Student: The target is a phage protein with this sequence: MAKVVRVDELKTGDEILIKLRADAAARNKAIVLSVECWRDEITLELTCPAGDYWEDWRGKYRAYDKVVLLKRD

The starting minibinder is: MPATREDAELGVSILFYEAREKGFKTSPRLFNEVASEFLSILLSQGIEADTDAWYRVLKEVGKRLERVAKILNQ

This is the structural model for those sequences.
């Protein structure tokens, strides 16, 4: 079952719903490729569906930002 | 702390993801309407984000959305 978690709780392989930009109107499905922490700043590397392809995305988030965790193996 | 619009949108994002996985068509207008409804319930009942009550109300809103989506999508 999907649940809300903090960005600092994310792990490689997690399937999530996340805003790729702070001003995005909607959340995108993504898979977490890496999580790098520096103080309270989290740098995520993600891969996101883009039509027929997957595109990598890199973004910075605050540790306490909330995201949806869809699936974790 | 009282639930915020962002809290409501986060929950409704789960519902809309699940709806799209089932093949229901969605729209930004419908998203905003459902998010506003969810937030209204949260505020009127004093429900804080990420609590058991929050998830329970979200589930009930989702059941309602599913019924409405079936009607709209034939």
């Amino acid at each position: 079952m999907a649940k809300v978690v903090r960005v600092d709780e994310l792990k490689t392989g997690d399937e999530i719903l996340i805003k790729l930009r702070a001003d995005a109107a909607a959340r995108n499905k993504a898979i977490v490729l890496s999580v790098e922490c520096w103080r309270d700043e989290i740098t995520l590397e993600l891969t996101c569906p883009a039509g027929d392809y997957w595109e990598d995305w890199r973004g910075k988030y605050r540790a306490y930002d909330k995201v949806v965790l869809l699936k974790r193996d | 702390m009282p639930a915020t619009r962002e809290d409501a949108e986060l929950g409704v994002s789960i519902l809309f993801y699940e709806a799209r996985e089932k093949g229901f068509k969605t729209s930004p207008r419908l998203f905003n309407e459902v998010a506003s409804e969810f937030l209204s319930i949260l505020l009127s009942q004093g429900i804080e984000a990420d609590t058991d009550a929050w998830y329970r109300v979200l589930k009930e809103v989702g059941k309602r959305l599913e019924r409405v989506a079936k009607i709209l999508n034939q």

Tutor: The structures and outcomes we discuss are computed predictions, plausible but not confirmed by measurement.

Student: What does the binder swap I71V do?

Tutor: Predicted binding is essentially unchanged. Ile71 sits in the binder's third helix without a lasting contact to the target, and the smaller valine has none either. The starting design remains the current lead.

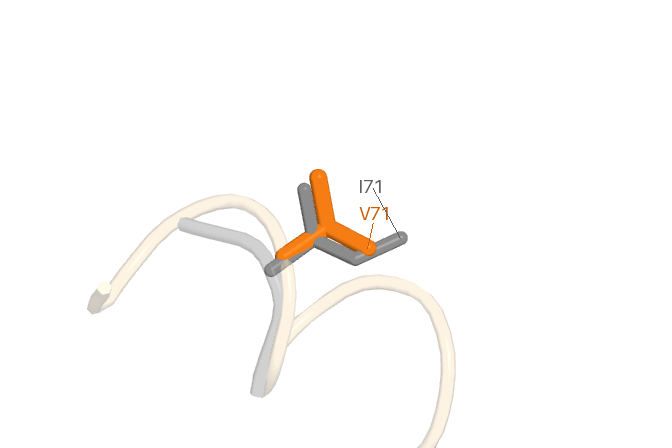
The I71V site has no target residue near enough to draw; close-ups show old side chains in gray, new ones in orange and target residues in blue. Only one of the repeated predictions is pictured each time, with dashes for its possible hydrogen bonds; the text counts only contacts that most of the models share.

Student: And D50E, in a binder loop?

Tutor: That variant ranks higher and becomes the current lead. Like Asp50, Glu50 rests against the target's Val4 and forms a salt bridge with its Lys66. The partners are the same, but glutamate's extra methylene may let the charges meet more comfortably.

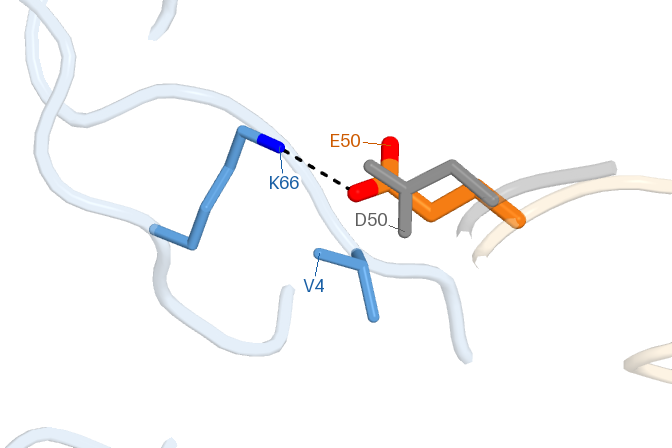
D50E is shown beside target Val4 and Lys66.

Student: What about S13N with Y17W, both in the first helix?

Tutor: Computed binding goes down sharply. Ser13 only grazes target Leu17 and Arg27, while Asn13 settles against that arginine. Trp17 keeps the tyrosine's contacts with target Leu17, Lys29 and Leu70. The larger ring might fit less well, but the contacts don't explain the drop, and neither swap can be blamed alone.

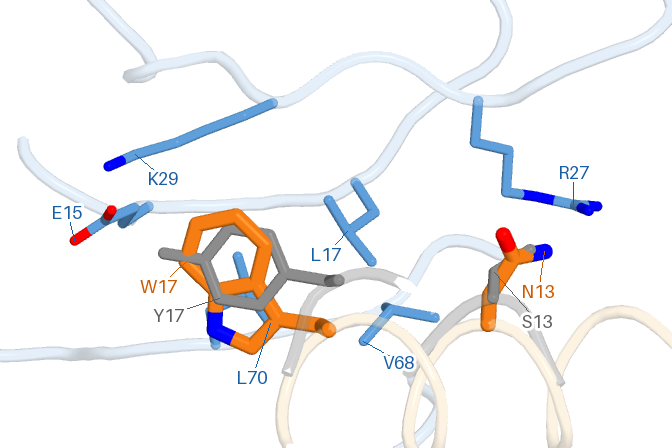
Y17W and S13N appear with target Glu15, Leu17, Arg27, Lys29, Val68 and Leu70.

Student: How does Y17F fare together with Y55V?

Tutor: It ranks far lower than the current lead. Lacking the hydroxyl, Phe17 still meets target Leu17 and Leu70 but loses Lys29. In the third helix, Tyr55 lies against target Lys3 and hydrogen-bonds to the backbone of Val4. Valine, short and without a polar tip, does neither, and binder Trp54 also loses its contact with target Val4. Either swap could be costly.

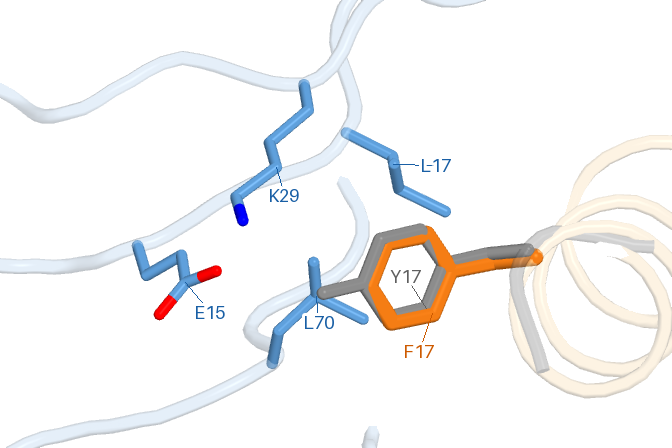
Y17F is shown among target Glu15, Leu17, Lys29 and Leu70.

Student: Suppose E50D is paired with W54Y?

Tutor: Predicted binding is reduced. Here Asp50 lacks the salt bridge to target Lys66, and both it and Tyr54 only brush target Val4, where Glu50 and Trp54 sit snugly. Shrinking both side chains may loosen this patch.

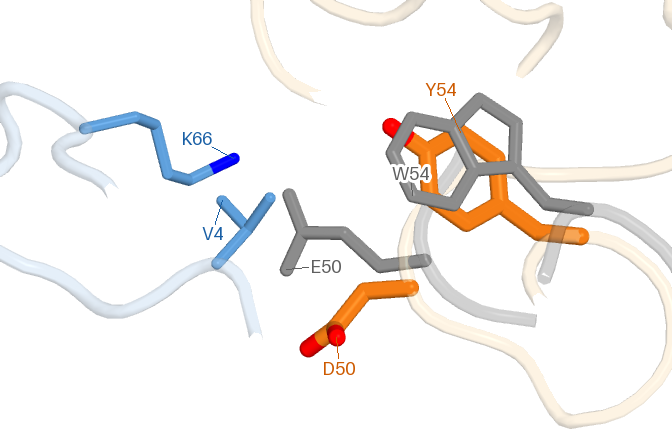
E50D and W54Y appear near target Val4 and Lys66.

Student: What happens with I14M and Y17W?

Tutor: The variant ranks much lower. In the first helix, Met14 retains isoleucine's contacts with target Ala2 and Val68 and adds Lys3, while Trp17 has the same partners as tyrosine. Tryptophan here accompanies a large drop again, which casts suspicion on its bulk without isolating it.

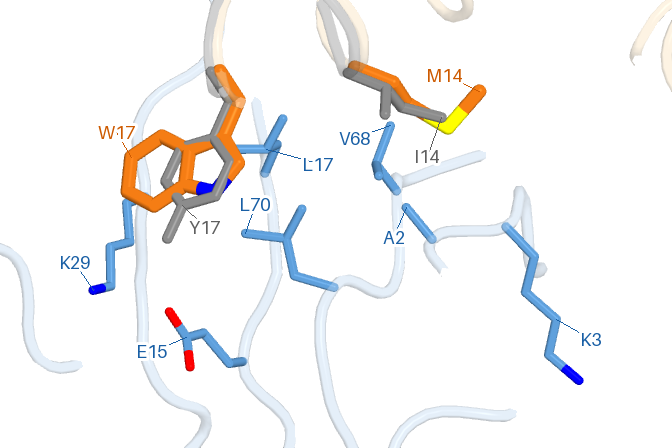
Y17W and I14M are drawn with target Ala2, Lys3, Glu15, Leu17, Lys29, Val68 and Leu70.

Student: And the charge reversal K59E?

Tutor: Computed binding stays about level, so the current lead keeps Lys59. This third-helix lysine just skims target Met1, and glutamate makes no persistent contact, so there seems little to lose.

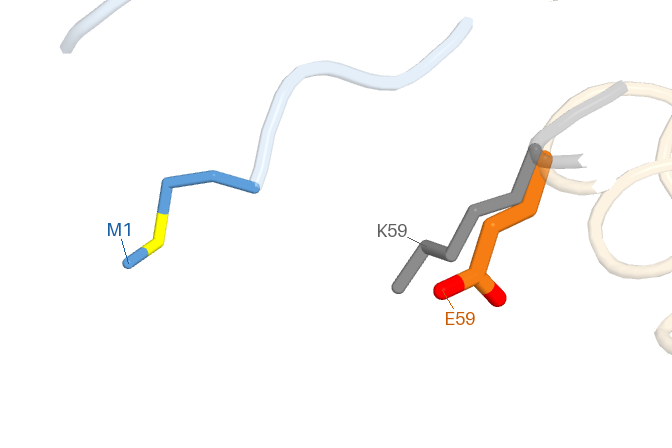
K59E is shown with target Met1.

Student: How about S13T plus Y55E?

Tutor: That ranks lower. Thr13 nestles against target Leu17 and Val68, and binder Ile14 gains target Lys3. However, Glu55 gives up the tyrosine's contact with that lysine and its hydrogen bond to target Val4, which binder Trp54 also leaves. The losses around position 55 plausibly outweigh the gains.

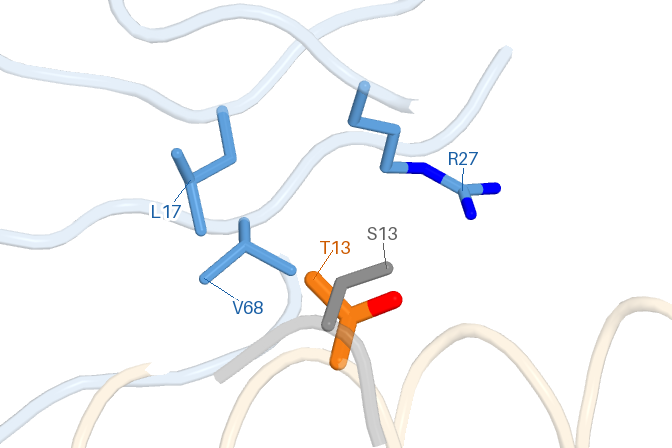
S13T appears beside target Leu17, Arg27 and Val68.

Student: What comes of E6D with L10Y, in the first helix?

Tutor: Predicted binding is greatly reduced, and the binder can no longer be placed reliably on the target. In the current lead, Glu6 forms salt bridges with target Lys19 and Arg27, while Leu10 tucks among target Val4, Arg27, Lys66 and Val67. Aspartate may be too short, or tyrosine too big for that hollow, but the new contacts are unknown.

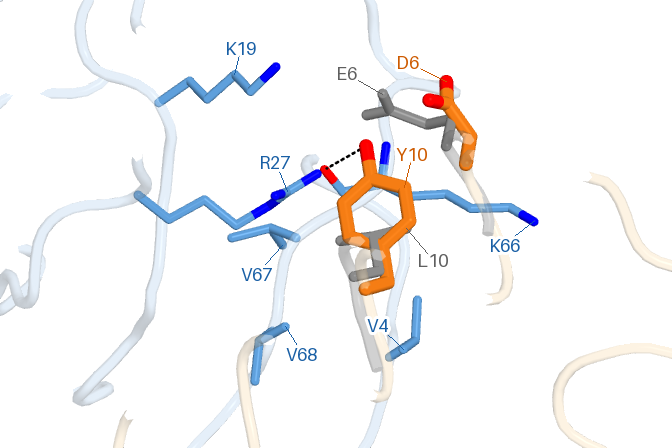
L10Y and E6D are drawn with target Val4, Lys19, Arg27, Lys66, Val67 and Val68.

Student: And E9W by itself?

Tutor: Computed binding goes down steeply. Glu9 has only a glancing contact with target Arg27, and Trp9 finds no stable partner. Next door, binder Leu10 shifts from target Val67 to Val68. Perhaps the negative charge helps near the arginine, or the replacement disturbs how the helix sits. A light contact doesn't guarantee that a position is free to change.

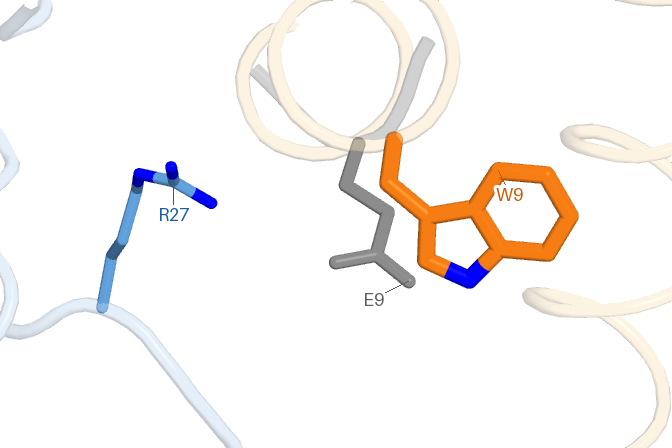
E9W is shown with target Arg27.

Student: What do E6K and K59R do together?

Tutor: They reduce predicted binding. Arg59 skims target Met1 just as lysine does, but Lys6 loses the glutamate's salt bridges to target Lys19 and Arg27. Putting a positive charge opposite positive residues is the likelier cause.

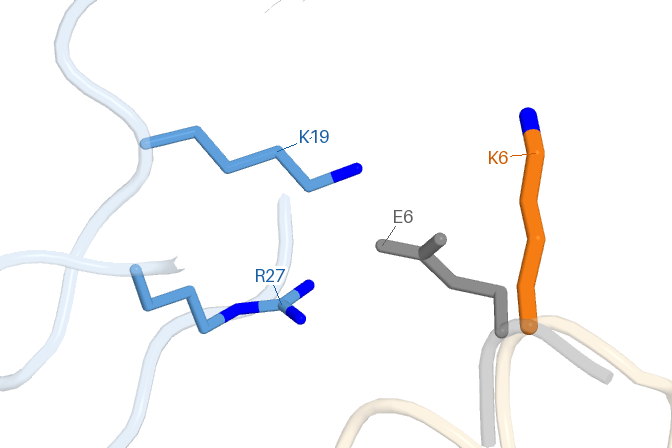
E6K appears with target Lys19 and Arg27.

Student: How does the variant with E9R and Y17R compare?

Tutor: It ranks far below the current lead, with a docking position too uncertain to read contacts from. It replaces the acid near target Arg27 and the ring against target Leu17, Lys29 and Leu70. Charge repulsion and lost hydrophobic contact are both reasonable guesses.

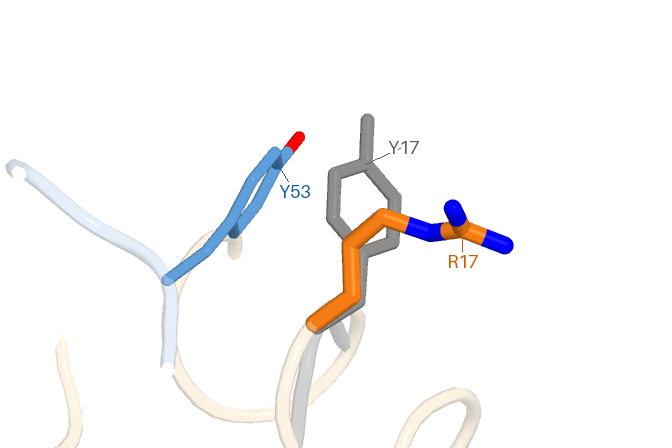
Y17R is shown with target Tyr53, the old binder superimposed on the new pose.

Student: What about E50M with W54Y?

Tutor: Predicted binding is improved, and both swaps enter the current lead. Met50 cannot form the salt bridge, but it lies against target Val4 and Lys66, whose long side chain offers nonpolar surface too. Tyr54 meets that valine more lightly than tryptophan does, and binder Ile14 picks up target Lys3. This differs from the E50D, W54Y variant only at position 50, so methionine outranks aspartate there, perhaps through its reach.

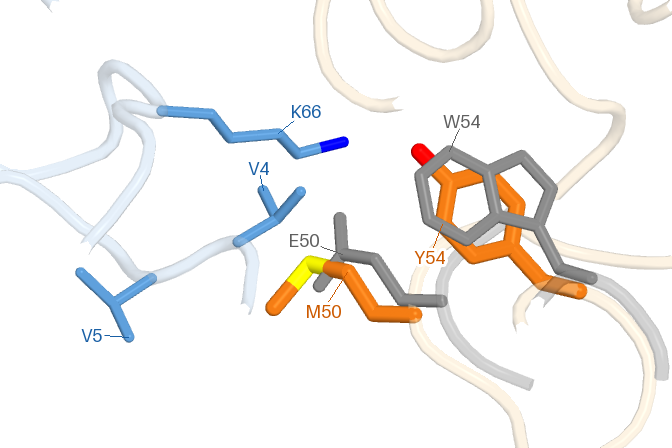
E50M and W54Y are drawn beside target Val4, Val5 and Lys66.

Student: And M50E combined with L72E?

Tutor: Computed binding goes up, making this the current lead. Glu50 restores the salt bridge to target Lys66 and stays against Val4, although binder Asp7 loses its own bridge to that lysine and binder Ile14 leaves target Lys3. Position 72, in the third helix, has no lasting target contact as either residue. The restored bridge may help, but the credit can't be divided between the swaps.

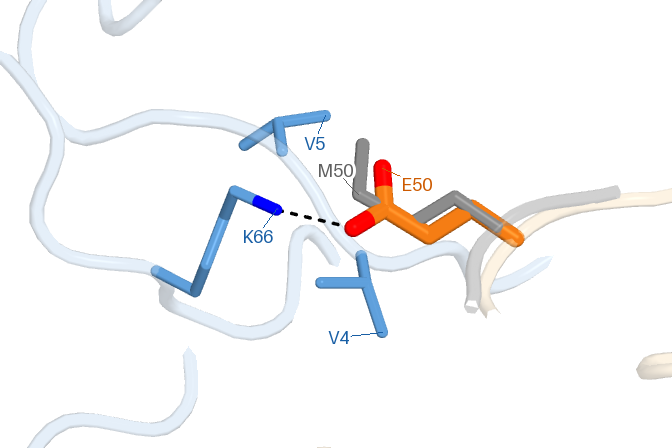
M50E appears with target Val4, Val5 and Lys66.

Student: What is the effect of E9L and S13M?

Tutor: The variant ranks much lower. Met13 leans on target Arg27, which serine only grazes, and binder Ile14 regains target Lys3. But Leu9 loses the glutamate's slight contact with that arginine, and binder Leu10 parts from target Val67. This echoes E9W, suggesting that losing Glu9 contributes.

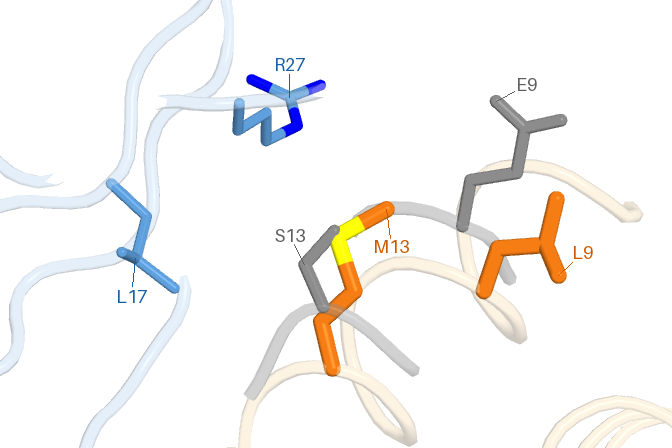
S13M and E9L are shown near target Leu17 and Arg27.

Student: And K22E with T51S?

Tutor: Predicted binding is about the same, and the current lead stands. Position 22 in the first helix and position 51 in the loop engage the target steadily neither before nor after, which fits that result.

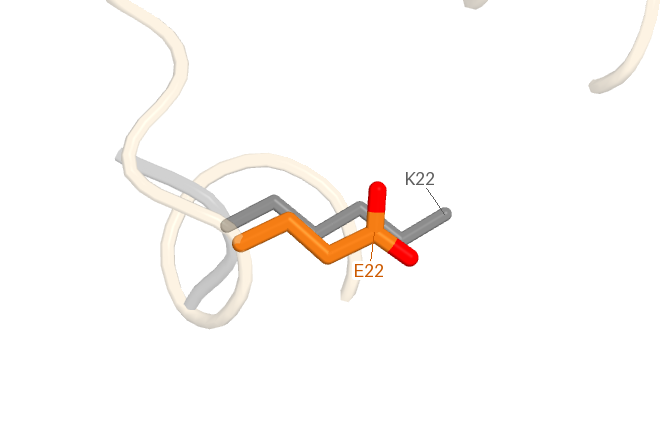
K22E is shown with no target residue close enough to draw.

Student: Which design is best overall?

Tutor: The one carrying D50E, W54Y and L72E, which ranks far higher than the start and has a confidently predicted interface: MPATREDAELGVSILFYEAREKGFKTSPRLFNEVASEFLSILLSQGIEAETDAYYRVLKEVGKRLERVAKIENQ

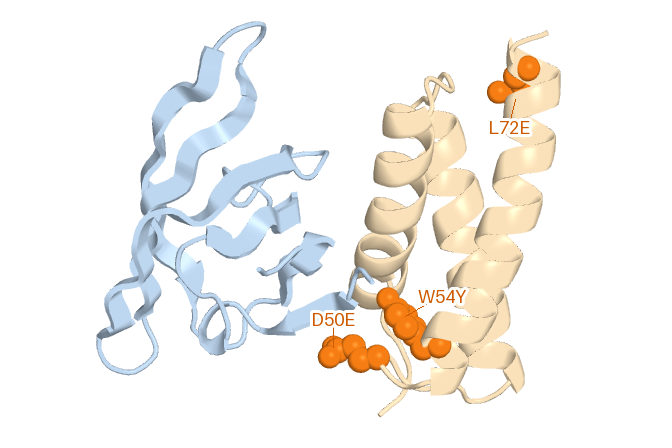
The whole final complex has the target in pale blue and the binder in pale orange, with side chains that differ from the start as orange spheres.

Student: So what does this target want from a binder?

Tutor: The predictions favor a hydrophobic stripe along the first helix, laid mostly against the target's strands. Binder Leu10 sits among target Val4, Arg27, Lys66 and Val67; binder Ile14 covers target Ala2 and Val68; and binder Tyr17 meets target Leu17, Lys29 and Leu70. From the third helix, Tyr55 supplies a ring against target Lys3 and a hydrogen bond to the Val4 backbone.

Around these, they favor acids facing the target's positive charges: binder Glu6 and Glu9 toward Arg27, and binder Glu50 toward Lys66. Length seems to matter at position 50, where glutamate and methionine both outrank aspartate.

They argue against replacing binder Glu9, Tyr17 or Tyr55, enlarging Leu10 or Ser13, or making position 6 positive. Among those warnings, only the one for Glu9 is backed by a lone swap; the others are inferred from pairs.